User: The serine of an Asp-Ser-Leu motif, where carrier proteins usually bear their phosphopantetheine arm, lies in this site on a carrier domain-containing protein from Campylobacter sputorum. How does the starting minibinder meet it?

Target: MDKKIADIVINCLDETVQNYTDLTLKADENTIIFGENGALDSLALVALISEIESEISNKFNKDIILASEKAMSMKNSPFLNVKSLSKFIYEEMNESNGN

Starting binder: MDLDFKLDREKRRLEISLKESGSATVTFEVDDDKKTVTITASNLDDEESRRFLDRLYYPVELVMRLGGKDDYRFRLIER

Computed backbone of the complex, before any changes:
Amino acid sequence: MDKKIADIVINCLDETVQNYTDLTLKADENTIIFGENGALDSLALVALISEIESEISNKFNKDIILASEKAMSMKNSPFLNVKSLSKFIYEEMNESNGN
Amino acid sequence: MDLDFKLDREKRRLEISLKESGSATVTFEVDDDKKTVTITASNLDDEESRRFLDRLYYPVELVMRLGGKDDYRFRLIER
Repeated sequence: MDKKIADIVINCLDETVQNYTDLTLKADENTIIFGENGALDSLALVALISEIESEISNKFNKDIILASEKAMSMKNSPFLNVKSLSKFIYEEMNESNGN
Repeated sequence: MDLDFKLDREKRRLEISLKESGSATVTFEVDDDKKTVTITASNLDDEESRRFLDRLYYPVELVMRLGGKDDYRFRLIER
């Protein structure tokens, strides 16, 4: 499960950067997504989040929302890197049982 | 709702199109000098407008706050 989620994040991140920049990125678990030295600005992050939510819905039949007040209240941002985002996604999928 | 995203990094613009509607779009444009996010919504019906605002406006607002830009003003323009 964790590896499948990380692969989804990596693929979506690579696609987002490839489609909208001249940069070549090959992401891994340590790739910084948002913030200082992050690959994405705010608008690109929104696009990434939406793509990931769609992939999770399609592949796992779970509807999760990642850009939430819960995410904003976390001491360490889940959007910092691939690893933190993957962990947050996994946790949200387990809490979304009422779908 | 299938969404098609067009991001322009140099113009600080994100354009989102509804594939089902064919002509419905929402555009976000960030102006750091004026500290303003302008949202232009075109050809959305009432339900699409409500869903776009809930699923796109709120995420953009939250991500701007996450990036330390919680003093930005949001302007909505409907066309």

Expert: The binder's helix covers that serine, target Ser42, and reaches target Phe34, Val46, Ala67, Met72 and Phe79. Its strands lie against target Tyr20, Leu43 and Ala47. Every structure and binding outcome here is computed, with nothing measured.

User: Does the P59A/G67A mutant bind more tightly or more loosely than the starting design?

Expert: More tightly, by prediction, so it becomes the working design. Both edits are in the binder's helix. Ala59 only grazes target Val46 and Ala67, whereas proline rested on the latter. At binder position 67, the new methyl group settles against target Phe34, which glycine hardly reached. The binder's N-terminus also gains contacts with target Ser50 and Ser54. Alanine favors helices more than proline or glycine does, so either edit could contribute.

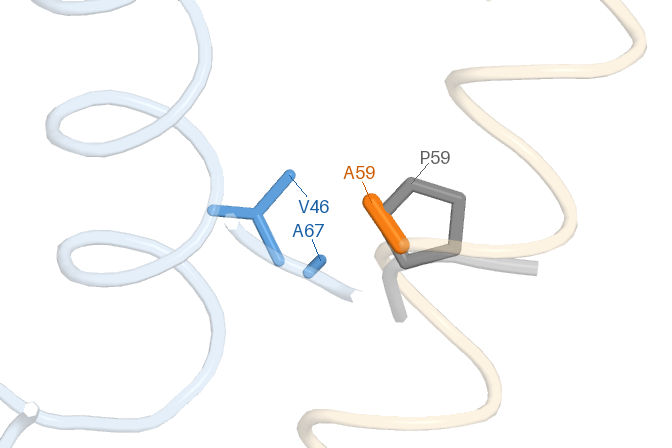
P59A beside target Val46 and Ala67, with the old side chain gray, the new one orange and target residues blue. In every panel, a dashed line is a polar contact in that particular model; only those that persist from model to model count as bonds in the text.

User: Does binding survive D2E/F5H/R13K intact?

Expert: Yes, predicted binding is about the same, and the working design stays. On the binder's first strand, Phe5 lies against target Ala47, Ser50 and Glu51. Histidine keeps the Ala47 contact and turns to target Tyr20, packing and hydrogen bonding there, perhaps an even trade. The other edits, in the N-terminal loop and second strand, involve little contact before or after.

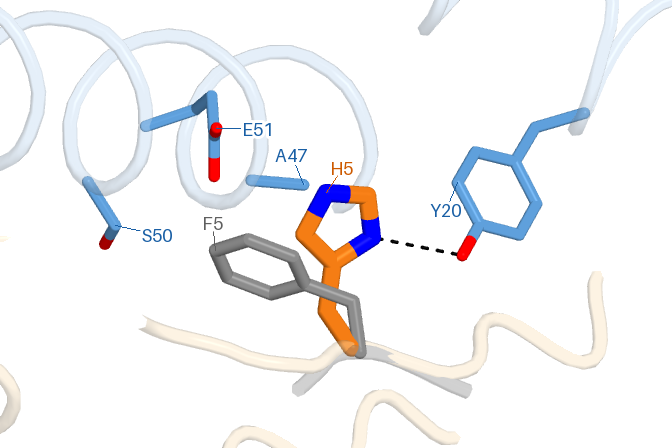
F5H with target Tyr20, Ala47, Ser50 and Glu51.

User: Is L62F a gain, a loss or neutral?

Expert: Neutral in the prediction, so it is not kept. Leucine at this binder helix position touches target Ala67, Ser68 and Met72, and the larger ring adds Ala71 and Phe79. Meanwhile binder Tyr58 trades its packing on target Glu69 for Ala67. The patch has room for a ring, but more contact brings no evident benefit here.

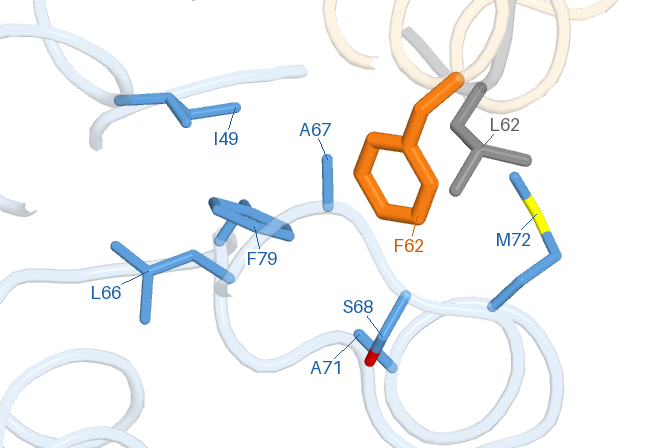
L62F among target residues including Ala67, Ala71, Met72 and Phe79.

User: Will R9Q let the binder engage the target more strongly?

Expert: No, about as strongly in the model, and the edit is dropped. Arg9, in a binder loop, leans on target Tyr20 and forms a salt bridge with target Asp22. Glutamine keeps only the tyrosine contact, which suggests the charge pair is dispensable.

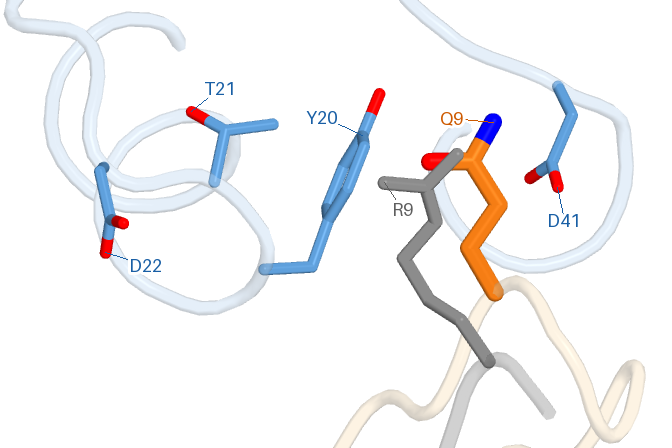
R9Q near target Tyr20, Thr21, Asp22 and Asp41.

User: Characterise the binding outcome of F28Y.

Expert: Essentially unchanged predicted binding, so the working design stands. On the binder's third strand, Phe28 touches target Val46. Tyrosine also reaches target Leu43, but binder Val30 loses its hold on that leucine, so the contact may simply change hands.

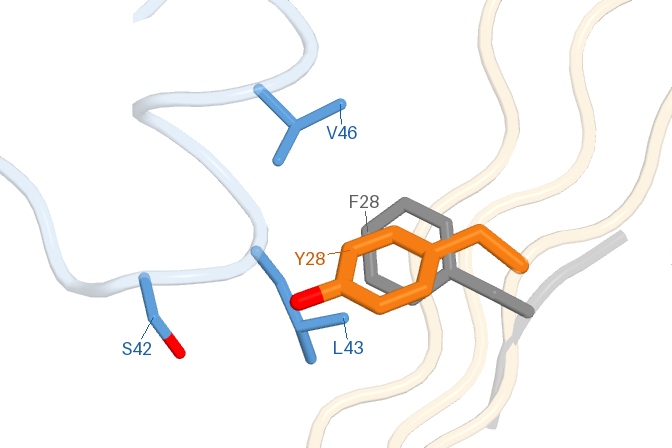
F28Y beside target Ser42, Leu43 and Val46.

User: Is binding tighter or looser with R13N/I16T?

Expert: Much looser, as predicted, and the mutant is discarded. Both positions are on the binder's second strand. Arg13 brushes target Leu43 and Ile16 brushes target Ser50; afterwards, asparagine grazes target Asp41 and threonine has no lasting contact. The pose shifts, and the binder's N-terminal stretch loses contacts with target Tyr20, Ala47 and Ser54. The edited residues' faint contacts cannot explain so much, but a polar threonine might unsettle the binder's own packing.

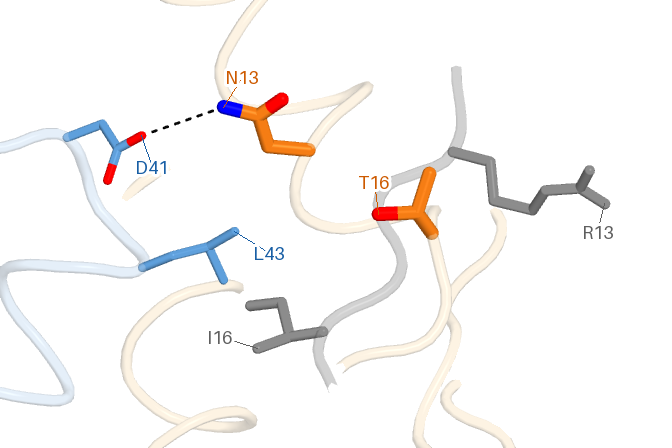
R13N/I16T near target Asp41 and Leu43, with the old binder laid onto the new pose.

User: Does binding hold up under M1E/L14A/R65P?

Expert: No, it is predicted to weaken, so none of these is kept. On the binder's second strand, Leu14 covers target Leu43, Val46 and Ala47, while alanine scarcely reaches Leu43. In the helix, proline removes Arg65's salt bridge to target Glu69, and binder Tyr58 loses its hydrogen bond to that glutamate too. The N-terminal glutamate retains a backbone hydrogen bond to target Ser54 and adds one to Asn58. Lost hydrophobic cover and a disturbed helix are both plausible causes.

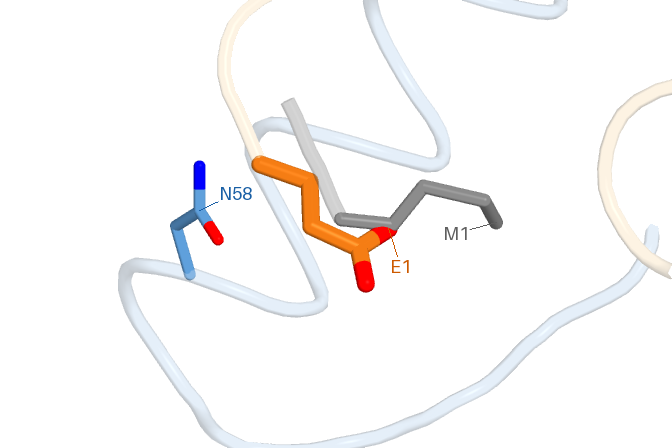
M1E beside target Asn58.

User: How would you label I16L: gain, loss or neutral?

Expert: A predicted gain, and it joins the working design. Like isoleucine, leucine at this second-strand position only skims target Ser50. The differences appear on the binder's first strand, where Phe5 now packs against target Thr16 and Asn19, and Leu7 makes a backbone hydrogen bond with Asn19. The benefit is probably indirect, with the new shape helping to seat that strand.

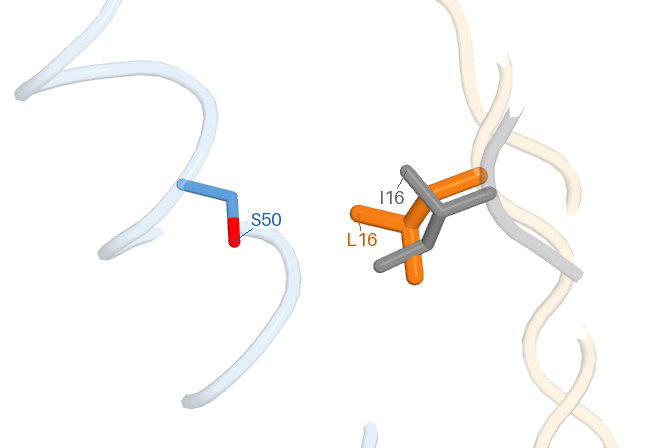
I16L near target Ser50.

User: Will the F5L/L7A mutant grip the target more strongly?

Expert: No, less strongly by prediction, and it is set aside. Both edits shrink side chains on the binder's first strand. Leu5 keeps target Ala47 but lets go of Thr16, Asn19 and Glu51. Ala7 keeps target Tyr20 but loses Leu43, Ala44 and the backbone bond to Asn19. Together they seem too small to fill this surface.

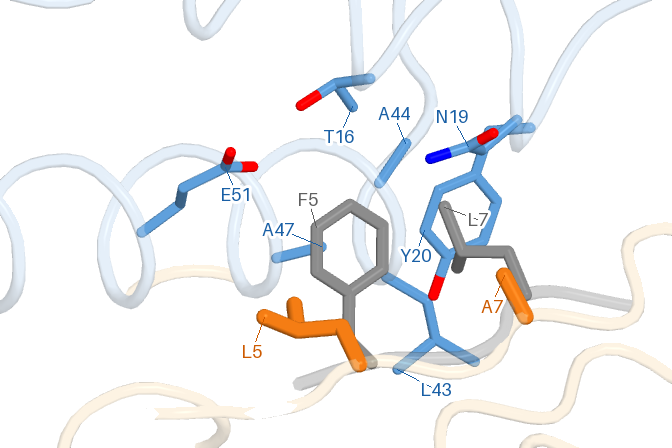
F5L/L7A with target residues including Asn19, Tyr20, Leu43 and Ala47.

User: What is the binding outcome of R13K/A59V/V63G?

Expert: Severely impaired binding is predicted, so the working design stays. In the binder's helix, Val63 sits on target Ser42, Leu45 and Val46, whereas glycine just grazes Ser42 and Phe34. Val59 packs against target Val46, Ile49 and Ala67, more than alanine does. Second-strand Lys13 brushes target Leu43 as arginine does, and it already appeared in a neutral mutant. Glycine is the likeliest culprit, leaving a gap and loosening the helix, though crowding by Val59 is also possible.

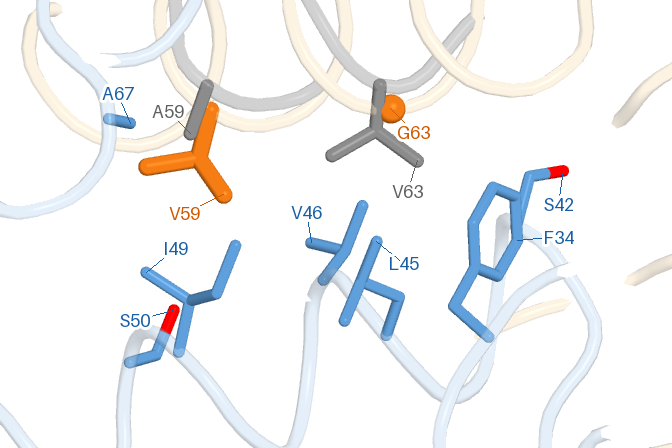
A59V/V63G with target residues including Ser42, Leu45, Val46 and Ile49.

User: Does F5P/F28I bind more tightly or more loosely than the working design?

Expert: Neither; it is expected to bind about as well and is not adopted. On the binder's first strand, proline retains target Glu51 but gives up Thr16, Asn19 and Ala47, and binder Leu7 loses its bond to Asn19. On the third strand, Ile28 presses on target Leu43, which Phe28 now hardly meets. A loss and a gain may be cancelling.

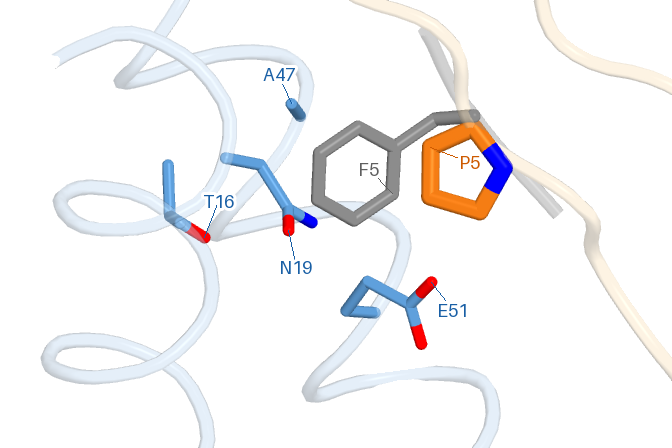
F5P near target Thr16, Asn19, Ala47 and Glu51.

User: Does binding come through V30L/L62F/R79Q intact?

Expert: Yes, and the prediction improves, making this the working design. Leu30, on the binder's third strand, contacts target Leu43 as valine did. In the helix, Phe62 again extends to target Ala71 and Phe79. The binder's C-terminal residue has no stable target contact in either form. Binder Phe5 also gains a backbone hydrogen bond to target Asn19. Since L62F alone was neutral in an earlier design, the ring cannot simply take the credit.

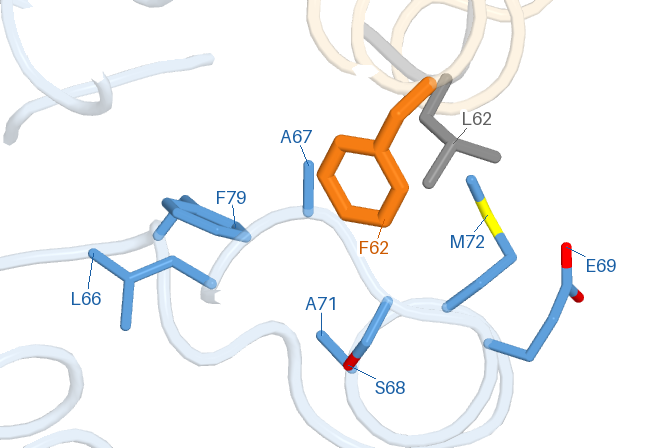
L62F with target residues including Ser68, Ala71, Met72 and Phe79.

User: Does L14Y/F28I/L30I count as a gain, a loss or neutral?

Expert: A computed loss, so it goes no further. On the binder's second strand, Tyr14 keeps target Leu43 and Ala47 but loses Val46. On the third, Ile28 gains packing on target Leu43, and Ile30 adds Ser42 while keeping Leu43. Binder Phe5, however, loses target Thr16 and its bond to Asn19. A bulky, partly polar tyrosine may fit this hydrophobic surface poorly, but it is not tested alone.

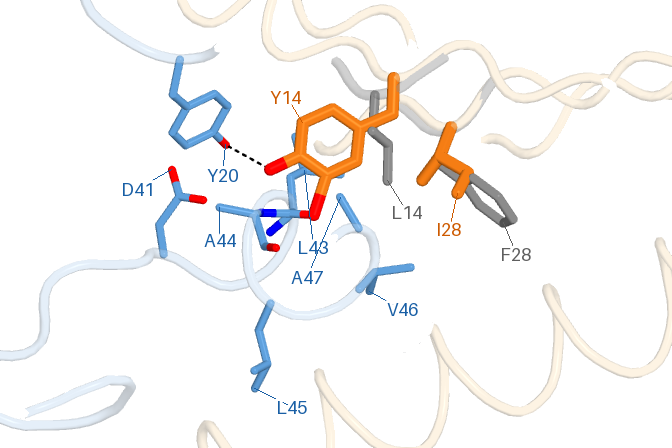
L14Y/F28I with target residues including Leu43, Val46 and Ala47.

User: Will L3K/R13F/F62I make the binder engage more strongly?

Expert: No, less strongly in the model, and the working design holds. In the binder's helix, Ile62 picks up target Glu69 but misses Ala71 and Phe79. Binder Leu66 also leaves target Phe34, and binder Arg55 loses its bonds to target Asp63 and Ile64. First-strand Lys3 replaces packing on target Ser50 with a hydrogen bond, while second-strand Phe13 remains as marginal to target Leu43 as arginine. The helix may seat less well with a beta-branched residue, though the edits cannot be separated.

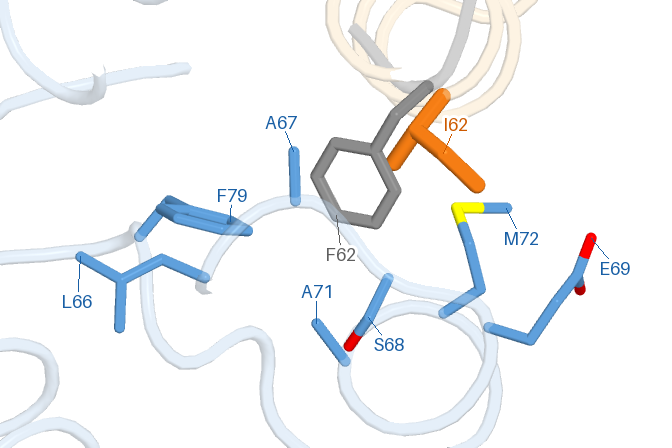
F62I with target residues including Glu69, Ala71, Met72 and Phe79.

User: How would you characterise binding with F28I/V60I?

Expert: Improved, according to the prediction, and both edits enter the working design. Third-strand Ile28 turns a glancing contact with target Leu43 into real packing. In the binder's helix, Ile60 stays on target Val46 with an extra carbon. Binder Asp2 also gains a hydrogen bond to target Asn58. A snugger aliphatic fit around these hydrophobic target residues is a reasonable explanation, with the credit undivided.

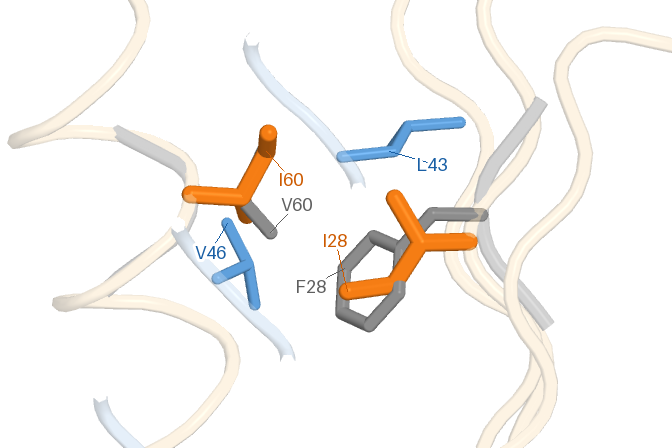
F28I/V60I against target Leu43 and Val46.

User: Is the F5P/R65H mutant a tighter or a looser binder?

Expert: Looser, by prediction, so it is passed over. Proline on the binder's first strand abandons target Thr16, Asn19 and Ala47 for Glu51, and the backbone bonds from binder positions 5 and 7 to Asn19 disappear. In the helix, His65 still touches target Met72 but lacks arginine's salt bridge to target Glu69. Either loss could matter.

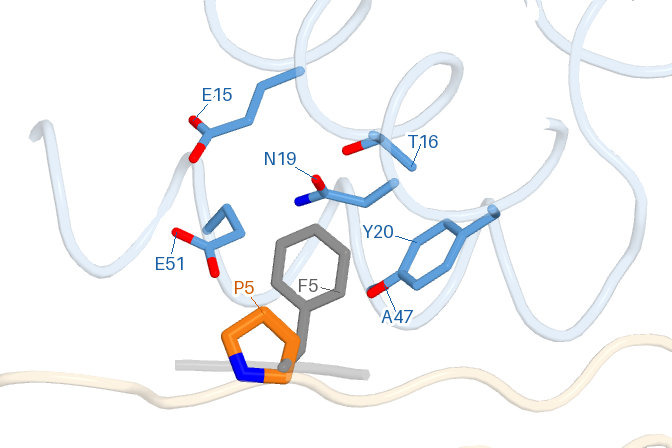
F5P with target residues including Thr16, Asn19, Tyr20 and Glu51.

User: Is binding preserved with F5P/E15R?

Expert: No, it is expected to weaken, and the working design is unchanged. Position 15, on the binder's second strand, makes no lasting target contact as glutamate or arginine. Pro5 again touches just target Glu51, and the backbone bonds to target Asn19 are gone. That points toward proline, which lacks both the aromatic ring and a backbone NH, although the charge reversal could act indirectly.

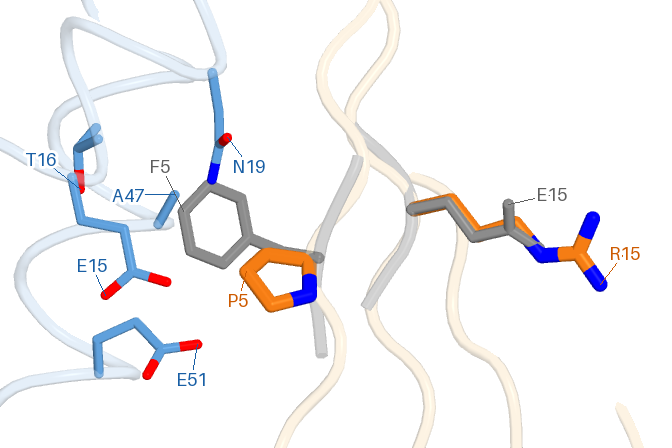
F5P/E15R with target residues including Thr16, Asn19, Ala47 and Glu51.

User: Gain, loss or neutral for F5P/F62L?

Expert: A predicted loss, and it is not carried forward. Pro5 sheds the same first-strand contacts. In the binder's helix, Leu62 withdraws from target Ala71 and Phe79, and binder Arg65 leaves target Met72, though binder Tyr58 gains a hydrogen bond to target Glu69. Leucine and phenylalanine performed alike at position 62 earlier, so proline is the stronger suspect. Its one neutral showing came when F28I was introduced alongside it, possibly masking the cost.

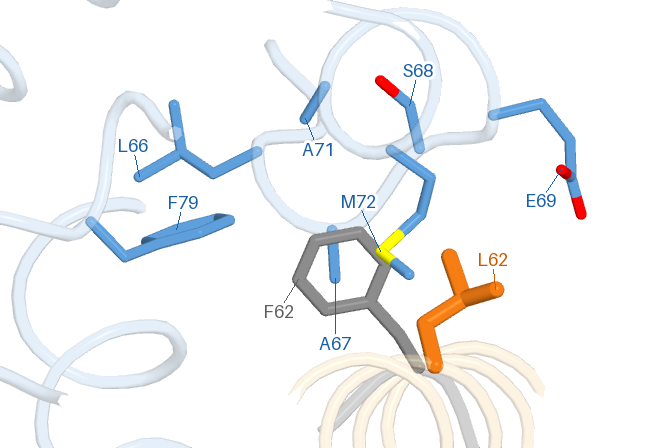
F62L with target residues including Ala67, Ala71, Met72 and Phe79.

User: Which design comes out best overall?

Expert: The one carrying I16L/F28I/V30L/P59A/V60I/L62F/G67A/R79Q. It is predicted to bind far better than the start, with a confidently modelled interface.

Final binder: MDLDFKLDREKRRLELSLKESGSATVTIELDDDKKTVTITASNLDDEESRRFLDRLYYAIEFVMRLAGKDDYRFRLIEQ

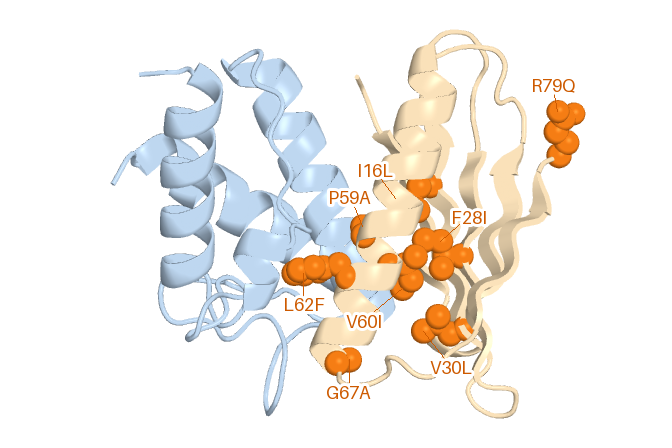
The final complex, target pale blue and binder pale orange, with side chains that differ from the start as orange spheres.

User: What does this target want from a binder?

Expert: The predictions favor aliphatic cover over target Leu43, Val46 and their neighbours, supplied by binder Leu7, Leu14, Ile28, Leu30, Ile60 and Val63. They also favor a first strand with a ring at position 5 and backbone hydrogen bonds to target Asn19, apparently helped by Leu16 behind it.

Along the binder's helix, the preferred set is alanine at 59 and 67, with phenylalanine or perhaps leucine at 62 and Leu66 facing target Met72 and Phe79. Arg55 and Arg65 pair with nearby target acids, though their worth is never isolated, and the salt bridge from binder Arg9 looks optional.

The predictions lean against shrinking binder positions 7, 14 or 63, and against proline at 5 or 65, tyrosine at 14, threonine at 16 and isoleucine at 62. All those warnings come from combined edits, so they mark likely risks rather than individual causes.